# Substitutions in a minibinder against a Streptomyces helix-turn-helix regulator

The target was a helix-turn-helix transcriptional regulator from Streptomyces.

Target sequence: MSGTAGGSGGGTVAADPYAKGFAAQEAAPGGGFTGIDPDGPAFLASLGGLVGKSGAAVDVVLPGRPAEARQMCAALLRLLRADRIAELRLLRTTAAPAGGTARDLAPDPECTARLRVTDTPIPEVVIVNGRSALVRSGGPSGRRASLVHAPDVVGTLQALFSGVWRTAVPADGPRGDPAFELSEGAYRVLRQMCTGDTDTAAARELSISVRTYRRHAAEILRVLGVTSRFQAGVRAMELGLLSSCGPLR

Starting binder sequence: MMTGREFKRWYEDFFKATEGLSYEDRLYLLILALDEISPSHSPSLIKKAIFLLHSGSNDTDIFLDFD

Structure prediction before any mutation:
């Protein structure tokens, strides 16, 4: 089997299942692609079906959409409290656009206690017992979701999840995650950003260059998952990063 | 069962066919393709493919390494 994608006139042309699989799945999304309804209630029902009656180990990369993440967490808590899940790991990535903090996505303390945050890209997955997985894509061509059964594929997804998990930061850490990633210099800049001073005045107050100040400001926006300095101040207050300084305006 | 050389060619064709897609969409499609053909190739090649795509590397000679 040659594996050529588009061979012509040869004896191998019709027999390359890999090339045919790619083309069919991409070219005909409504007709040639079997999967699960990617939207929340159907996706959550599939999760319930995979978990079974007791003792499942479940790894989840939360949806970036806050309402869906909250629905996912609520469903997982019901399964956890019913002893259908024994071990639960929750992961949030900030690499894709997402609204809200870890607490916005997983407000219940039992979910927050099991949640870690990473800036590593990782797709939305739910892995059950290292043997089954639900995978969801959210590209511009529309959302898609599929159930994955092949043990070696699922085991590899679990290894990927575990690798990202080990370096991810606990959401309920002492500094109000994801703030674990802020350097001490970035903390000083965060406090100063809330004063309303110009960058030049703020940098002078901190005895650093304007370039260094701006680098830390960009770090703060990236870590907090926000796009403006005002949003950063609001987000930092919500996460408790600024609670000890009182009103920062 | 595919050899490492056959898998390298397969992966290279996949990567070319998915040109322009995001990492998340490429990985989604790779997972589906591997799921469909999983009994046909070794766990080592599956792991290498997913890791290669995730890392952003294009060093497809990794499929030729001894494991």
């Amino acid at each position: 089997m040659s594996g050529t994608a588009g061979g012509s006139g040869g004896g191998t042309v019709a027999a390359d299942p890999y090339a045919k699989g790619f083309a069919a799945q991409e070219a005909a999304p409504g007709g040639g692609f079997t999967g699960i309804d990617p939207d929340g209630p159907a996706f959550l029902a599939s999760l319930g079906g995979l978990v079974g009656k007791s003792g499942a180990a479940v790894d989840v990369v939360l949806p970036g959409r806050p309402a869906e993440a909250r629905q996912m967490c609520a469903a997982l808590l019901r399964l956890l409290r019913a002893d259908r899940i024994a071990e639960l790991r929750l992961l949030r990535t900030t690499a894709a656009p997402a609204g809200g903090t870890a607490r916005d996505l997983a407000p219940d303390p039992e979910c927050t206690a099991r949640l870690r945050v990473t800036d590593t890209p990782i797709p939305e997955v739910v892995i059950v017992n290292g043997r089954s997985a639900l995978v969801r894509s959210g590209g511009p061509s529309g959302r898609r979701a599929s159930l994955v059964h092949a043990p070696d594929v699922v085991g590899t997804l679990q290894a990927l999840f575990s690798g990202v998990w080990r370096t991810a930061v606990p959401a309920d850490g002492p500094r109000g995650d994801p703030a674990f990633e802020l350097s001490e210099g970035a903390y000083r800049v965060l406090r100063q950003m809330c004063t309303g001073d110009t960058d030049t005045a703020a940098a002078r107050e901190l005895s650093i260059s304007v370039r260094t100040y701006r680098r830390h400001a960009a770090e703060i926006l990236r870590v907090l998952g926000v796009t403006s300095r005002f949003q950063a101040g609001v987000r930092a207050m919500e996460l408790g990063l600024l609670s000890s300084c009182g009103p920062l305006r | 069962m595919m050899t490492g050389r056959e898998f390298k060619r397969w992966y290279e064709d996949f990567f070319k066919a998915t040109e322009g897609l995001s990492y998340e969409d490429r990985l989604y499609l790779l997972i589906l393709a591997l799921d469909e053909i999983s009994p046909s190739h070794s766990p080592s090649l599956i792991k290498k493919a997913i890791f290669l795509l995730h890392s952003g590397s294009n060093d497809t000679d990794i499929f030729l390494d001894f494991d």

All structures and binding effects described here were computed, and none was measured.

## 1. Tyr28 to Asp and Leu32 to Met

In binder helix 2, Tyr28 lay across target Val135, Ser137 and Arg144 to Ser146, hydrogen bonding to Ser146 and the Ala145 backbone, while Leu32 touched target Gln25 and Phe33. Together, the substitutions were expected to lower affinity sharply. No reliable pose emerged. Loss of the aromatic ring from the target's strands was a plausible cause, although this trial could not separate the two changes.

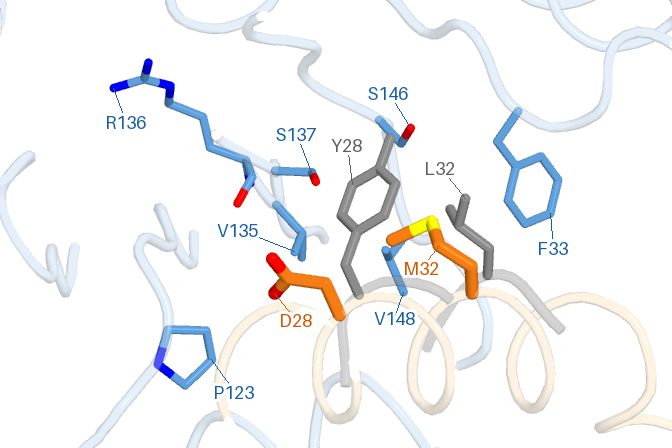
Tyr28 to Asp and Leu32 to Met, with old side chains gray, new ones orange, and target residues, including Phe33, Val135 and Ser146, blue. Only one of the repeated predictions is pictured each time, with dashes for its possible hydrogen bonds; the text counts only contacts that most of the models share.

## 2. Asp35 to Leu

Asp35, in binder helix 2, touched target Val148 and hydrogen bonded to the backbone of His149 and Ala150. Leucine was predicted to weaken binding greatly. The complex could not be modelled with confidence, perhaps because a bulky, branched side chain fitted poorly here.

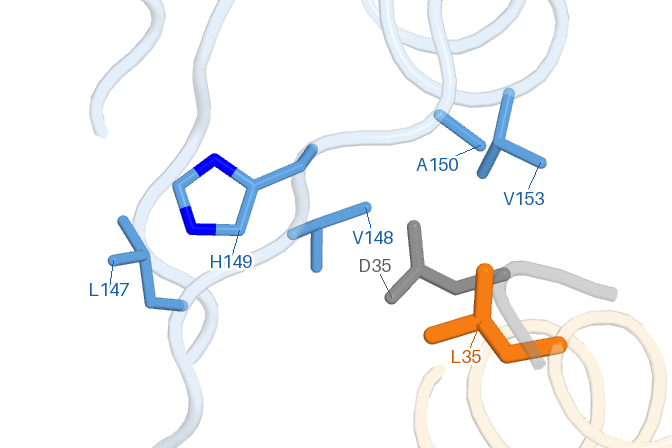
Asp35 to Leu, laid onto the earlier pose, near target Val148, His149 and Ala150.

## 3. Phe14 to Met

Phe14, in binder helix 1, rested against target Phe22. Methionine made the design bind far worse in the prediction, leaving the starting design as the running best. The variant had no dependable pose; a flexible chain may have been a poor replacement for contact between aromatic rings.

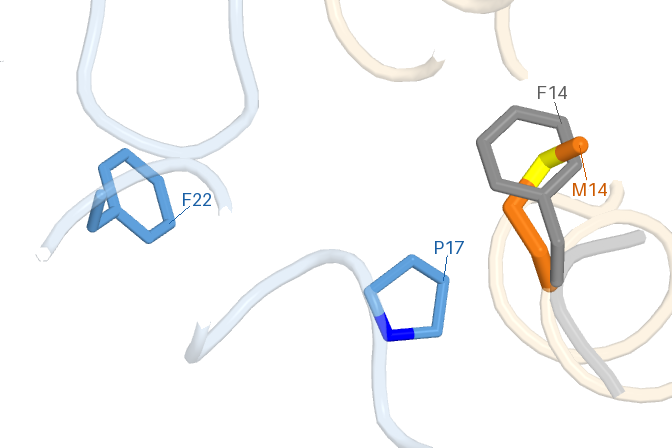
Phe14 to Met beside target Pro17 and Phe22.

## 4. Leu27 to Met

Leu27, in binder helix 2, contacted Pro123 in a target loop. The predicted outcome of introducing methionine was a large gain of affinity, and this variant became the running best. Met27 kept the proline contact while the pose shifted: binder Tyr23 reached target Ile122 and Pro123, and binder His54 hydrogen bonded to the target Pro121 backbone. The unbranched side chain probably let the binder settle more closely against this loop.

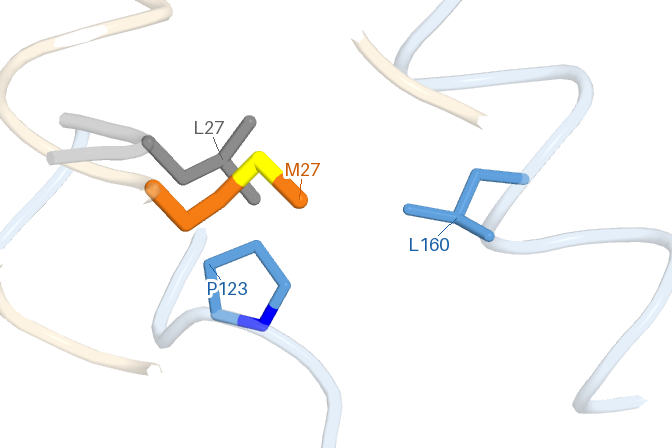
Leu27 to Met with target Pro123 and Leu160.

## 5. Leu34 to Trp

Leu34, in binder helix 2, only grazed target Val153. As modelled, the tryptophan mutant looked like a large step backward. No convincing placement was found, suggesting that the large ring could not be accommodated at the interface or within the binder itself.

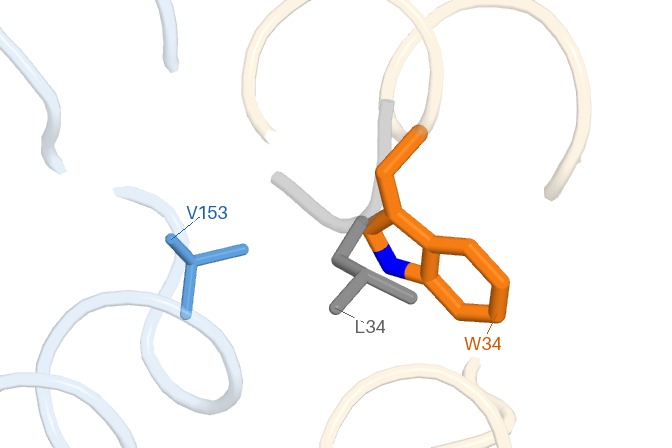
Leu34 to Trp next to target Val153.

## 6. Asp35 to Ala

Binder Asp35 still touched target Val148 and bonded to the His149 and Ala150 backbone. Alanine was expected to raise affinity and was carried forward. Ala35 met target Gly32 in place of those partners, and binder Ile31 lost contact with target Val148. The aspartate's hydrogen bonds thus appeared dispensable; taken with the leucine result, this suggested that small size mattered more.

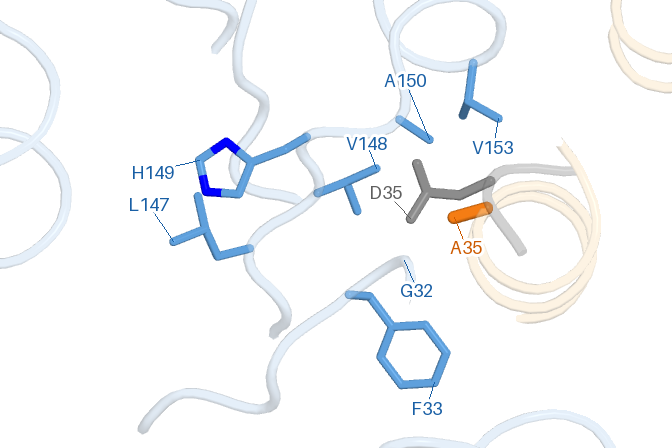
Asp35 to Ala among target Gly32, Phe33, Val148 and His149.

## 7. His54 to Asn

His54, in binder helix 3, leaned on target Leu160 and hydrogen bonded to the Pro121 backbone. Asparagine was predicted to weaken binding severely. With no trustworthy pose, the contacts offered no explanation for the loss in this design.

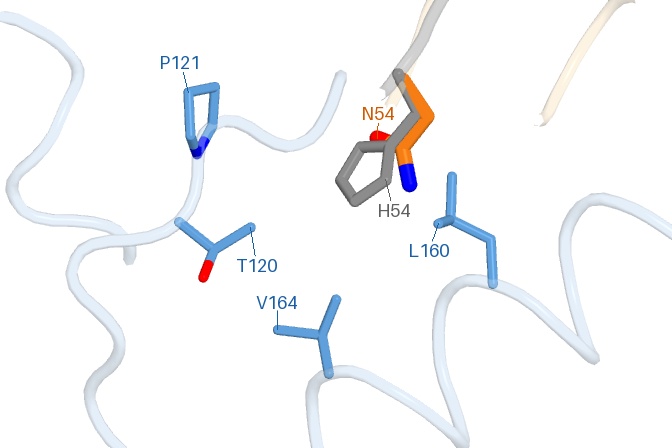
His54 to Asn, laid onto the earlier pose, near target Pro121 and Leu160.

## 8. Ile50 to Tyr

Ile50, in binder helix 3, sat against Thr156 on a target helix. By computation, tyrosine made the design bind far worse. Its position on the target became uncertain, possibly because the long aromatic side chain crowded the space between the helices.

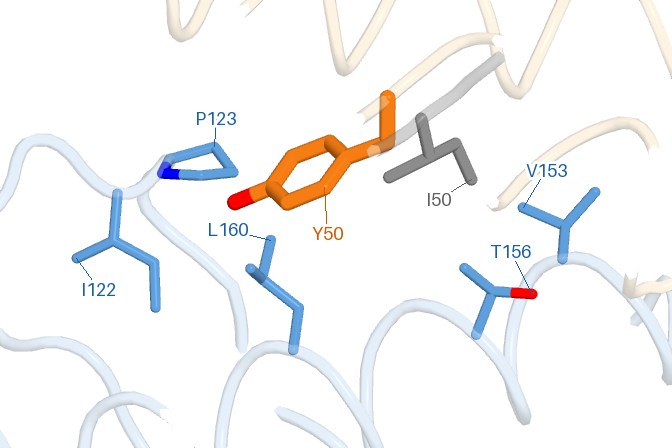
Ile50 to Tyr, laid onto the earlier pose, near target Val153, Thr156 and Leu160.

## 9. Leu32 to Met

In the running best, binder Leu32 touched target Phe33. The predicted outcome for methionine was essentially no change in affinity, so leucine stayed. Met32 kept Phe33 and added target Val135 and Ser146, while binder Ala35 and Glu36 also reached Phe33. Either hydrophobic residue apparently sufficed. This pointed to Tyr28 to Asp as the damaging change in trial 1, although the surrounding sequence differed.

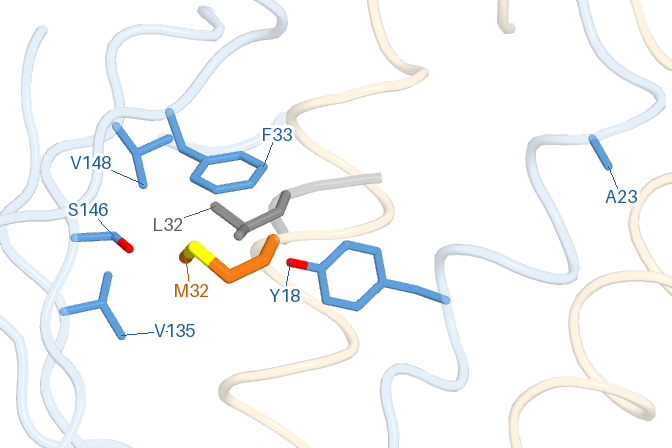
Leu32 to Met with target Phe33, Val135 and Ser146.

## 10. His54 to Leu

Binder His54, bridging target Pro121 and Leu160, was next replaced with leucine. The mutant looked like a wash in the prediction and was not kept. Leu54 lay against target Thr120, Pro121 and Leu160, while binder Tyr23 took up a hydrogen bond to the Pro121 backbone and left target Ile122 and Pro123. Binder Phe51 also lost target Thr156. These gains and losses may have cancelled.

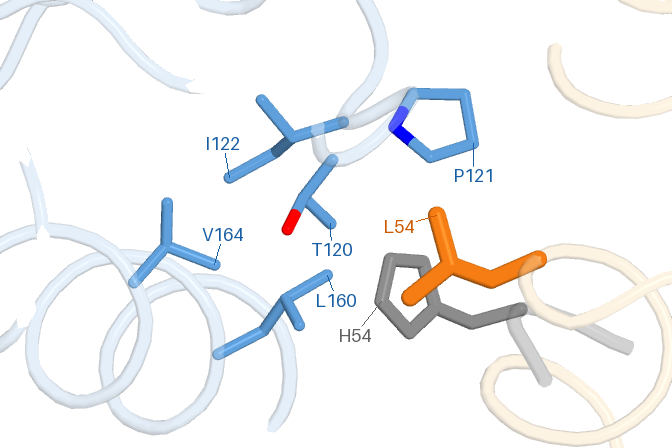
His54 to Leu among target Thr120, Pro121 and Leu160.

## 11. Leu29 to Asp and His41 to Val

Leu29, in binder helix 2, contacted target Tyr18, and His41, in a binder loop, brushed target Asp152. The paired substitutions were expected to raise affinity, and both entered the running best.

Asp29 formed a salt bridge with target Arg144, as did binder Asp25, which also touched target Gly139. Binder Glu24 gained a backbone hydrogen bond to target Ser137, although binder Tyr28 lost its packing against target Ser146. Val41 remained marginal. Charge pairing around the arginine was the likelier explanation, but neither substitution was tested alone.

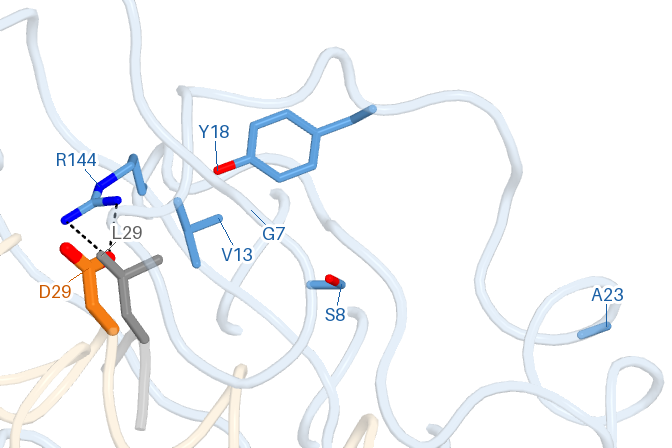
Leu29 to Asp with target Tyr18 and Arg144.

## 12. His54 to Asn

Binder His54 still contacted target Pro121 and Leu160 when asparagine was tried in the new running best. The substitution left predicted binding about unchanged, and histidine was retained. Asn54 preserved both the backbone hydrogen bond and the leucine contact in a shifted pose, in which binder Tyr23 bonded to the target Ile122 backbone. The contrast with trial 7 suggested that the substitutions at 29 and 41 had made the interface more tolerant.

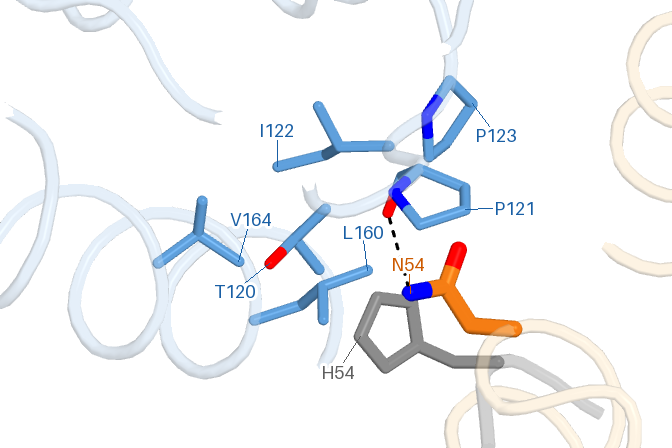
His54 to Asn near target Pro121, Ile122 and Leu160.

## 13. Tyr23 to Trp

Tyr23, in binder helix 2, covered target Pro121, Ile122 and Pro123. With tryptophan, the design was computed to bind much as before, and tyrosine remained. Trp23 covered the same residues, with some rearrangement of hydrogen bonds at binder Glu24 and Asp25. Either aromatic face seemed adequate for this loop.

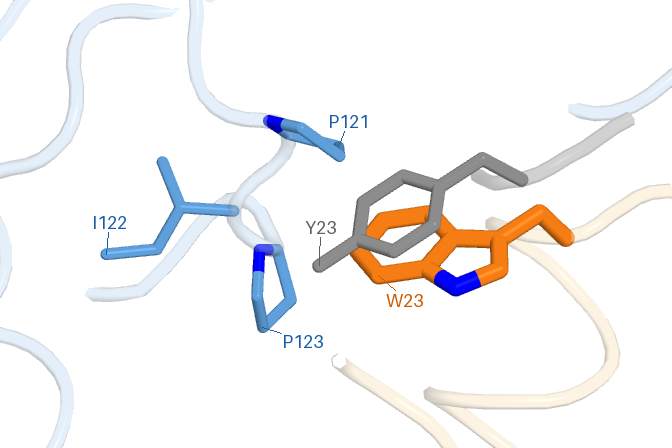
Tyr23 to Trp beside target Pro121, Ile122 and Pro123.

## 14. Ile50 to Glu

Binder Ile50 still rested on target Thr156. The modelled glutamate mutant looked like a step backward and was set aside. Glu50 kept that contact and hydrogen bonded to target Thr156 and the Leu157 backbone, but binder Glu24 lost its bond to target Ser137. The cost of partly burying a charge probably outweighed the new bonds.

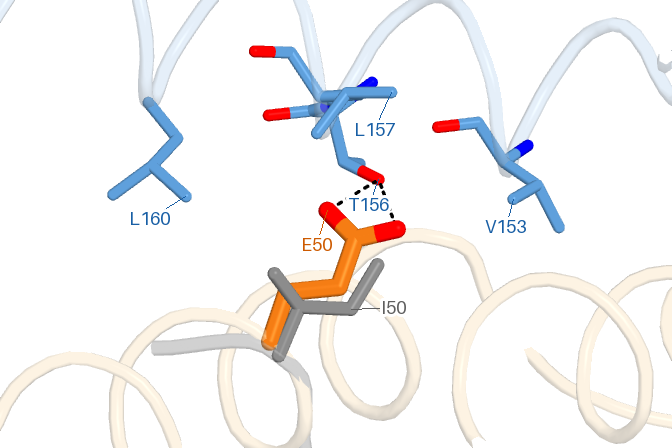
Ile50 to Glu with target Thr156 and Leu157.

## 15. Ala17 to Val

Ala17, in binder helix 1, had no consistent partner on the target. Valine was expected to leave affinity intact and was not adopted. It reached target Ala19, a contact presumably too peripheral to matter.

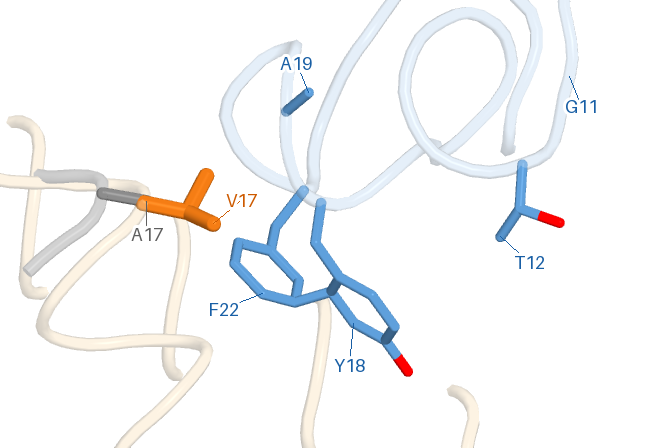
Ala17 to Val near target Tyr18, Ala19 and Phe22.

## 16. Ala33 to Ser

Ala33, in binder helix 2, made no lasting target contact in the running best. Serine left computed binding essentially unchanged, and alanine stayed. Ser33 found no stable partner either, which probably explained the indifference.

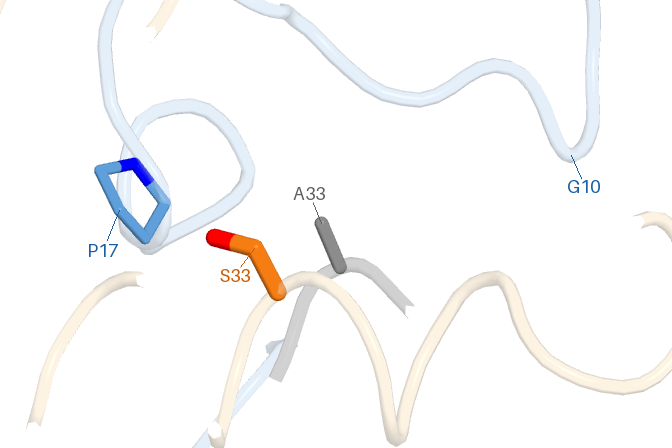
Ala33 to Ser with target Gly10 and Pro17.

## The overall best design and what the predictions favored

The overall best design came from trial 11 and carried Leu27 to Met, Leu29 to Asp, Asp35 to Ala and His41 to Val. It was predicted to bind far better than the start, with a confidently modelled interface.

Final binder sequence: MMTGREFKRWYEDFFKATEGLSYEDRMYDLILALAEISPSVSPSLIKKAIFLLHSGSNDTDIFLDFD

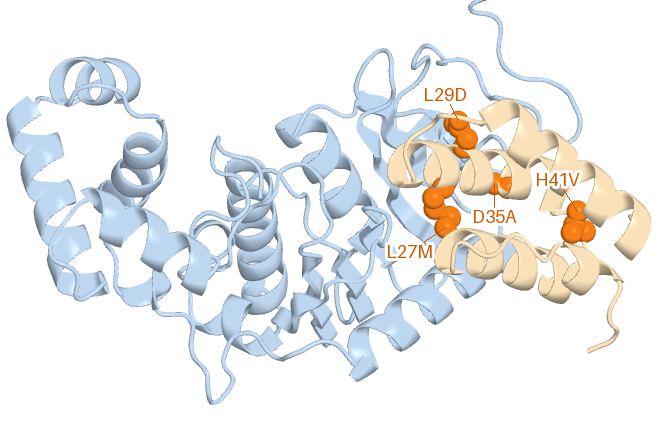
The final complex, with the target pale blue, the binder pale orange and side chains differing from the start as orange spheres.

The predictions favored an interface carried by binder helices 2 and 3. Against the target's Pro121 to Pro123 loop, they favored methionine at binder position 27 and accepted either aromatic residue tried at 23. Binder Tyr28 lay across the target's strands, flanked by acidic residues at 25 and 29 that paired with target Arg144. Hydrophobic residues at 31 and 32 covered target Val135, Leu157 and Phe33, and a small side chain suited position 35.

In binder helix 3, Pro43, Ile46, Lys47, Ile50 and Phe51 followed the target helix from Asp152 to Leu160, with compact, nonpolar isoleucine preferred at 50. Histidine was the dependable choice at 54: leucine matched it where tried, but asparagine did so in only one of two backgrounds.

The predictions disfavored added bulk at binder positions 34, 35 and 50, a negative charge at 50 and, probably, aspartate at 28. Methionine at 14 also harmed the starting design, although Phe14 lay outside the final interface. Extra contacts alone did not reliably improve predicted affinity.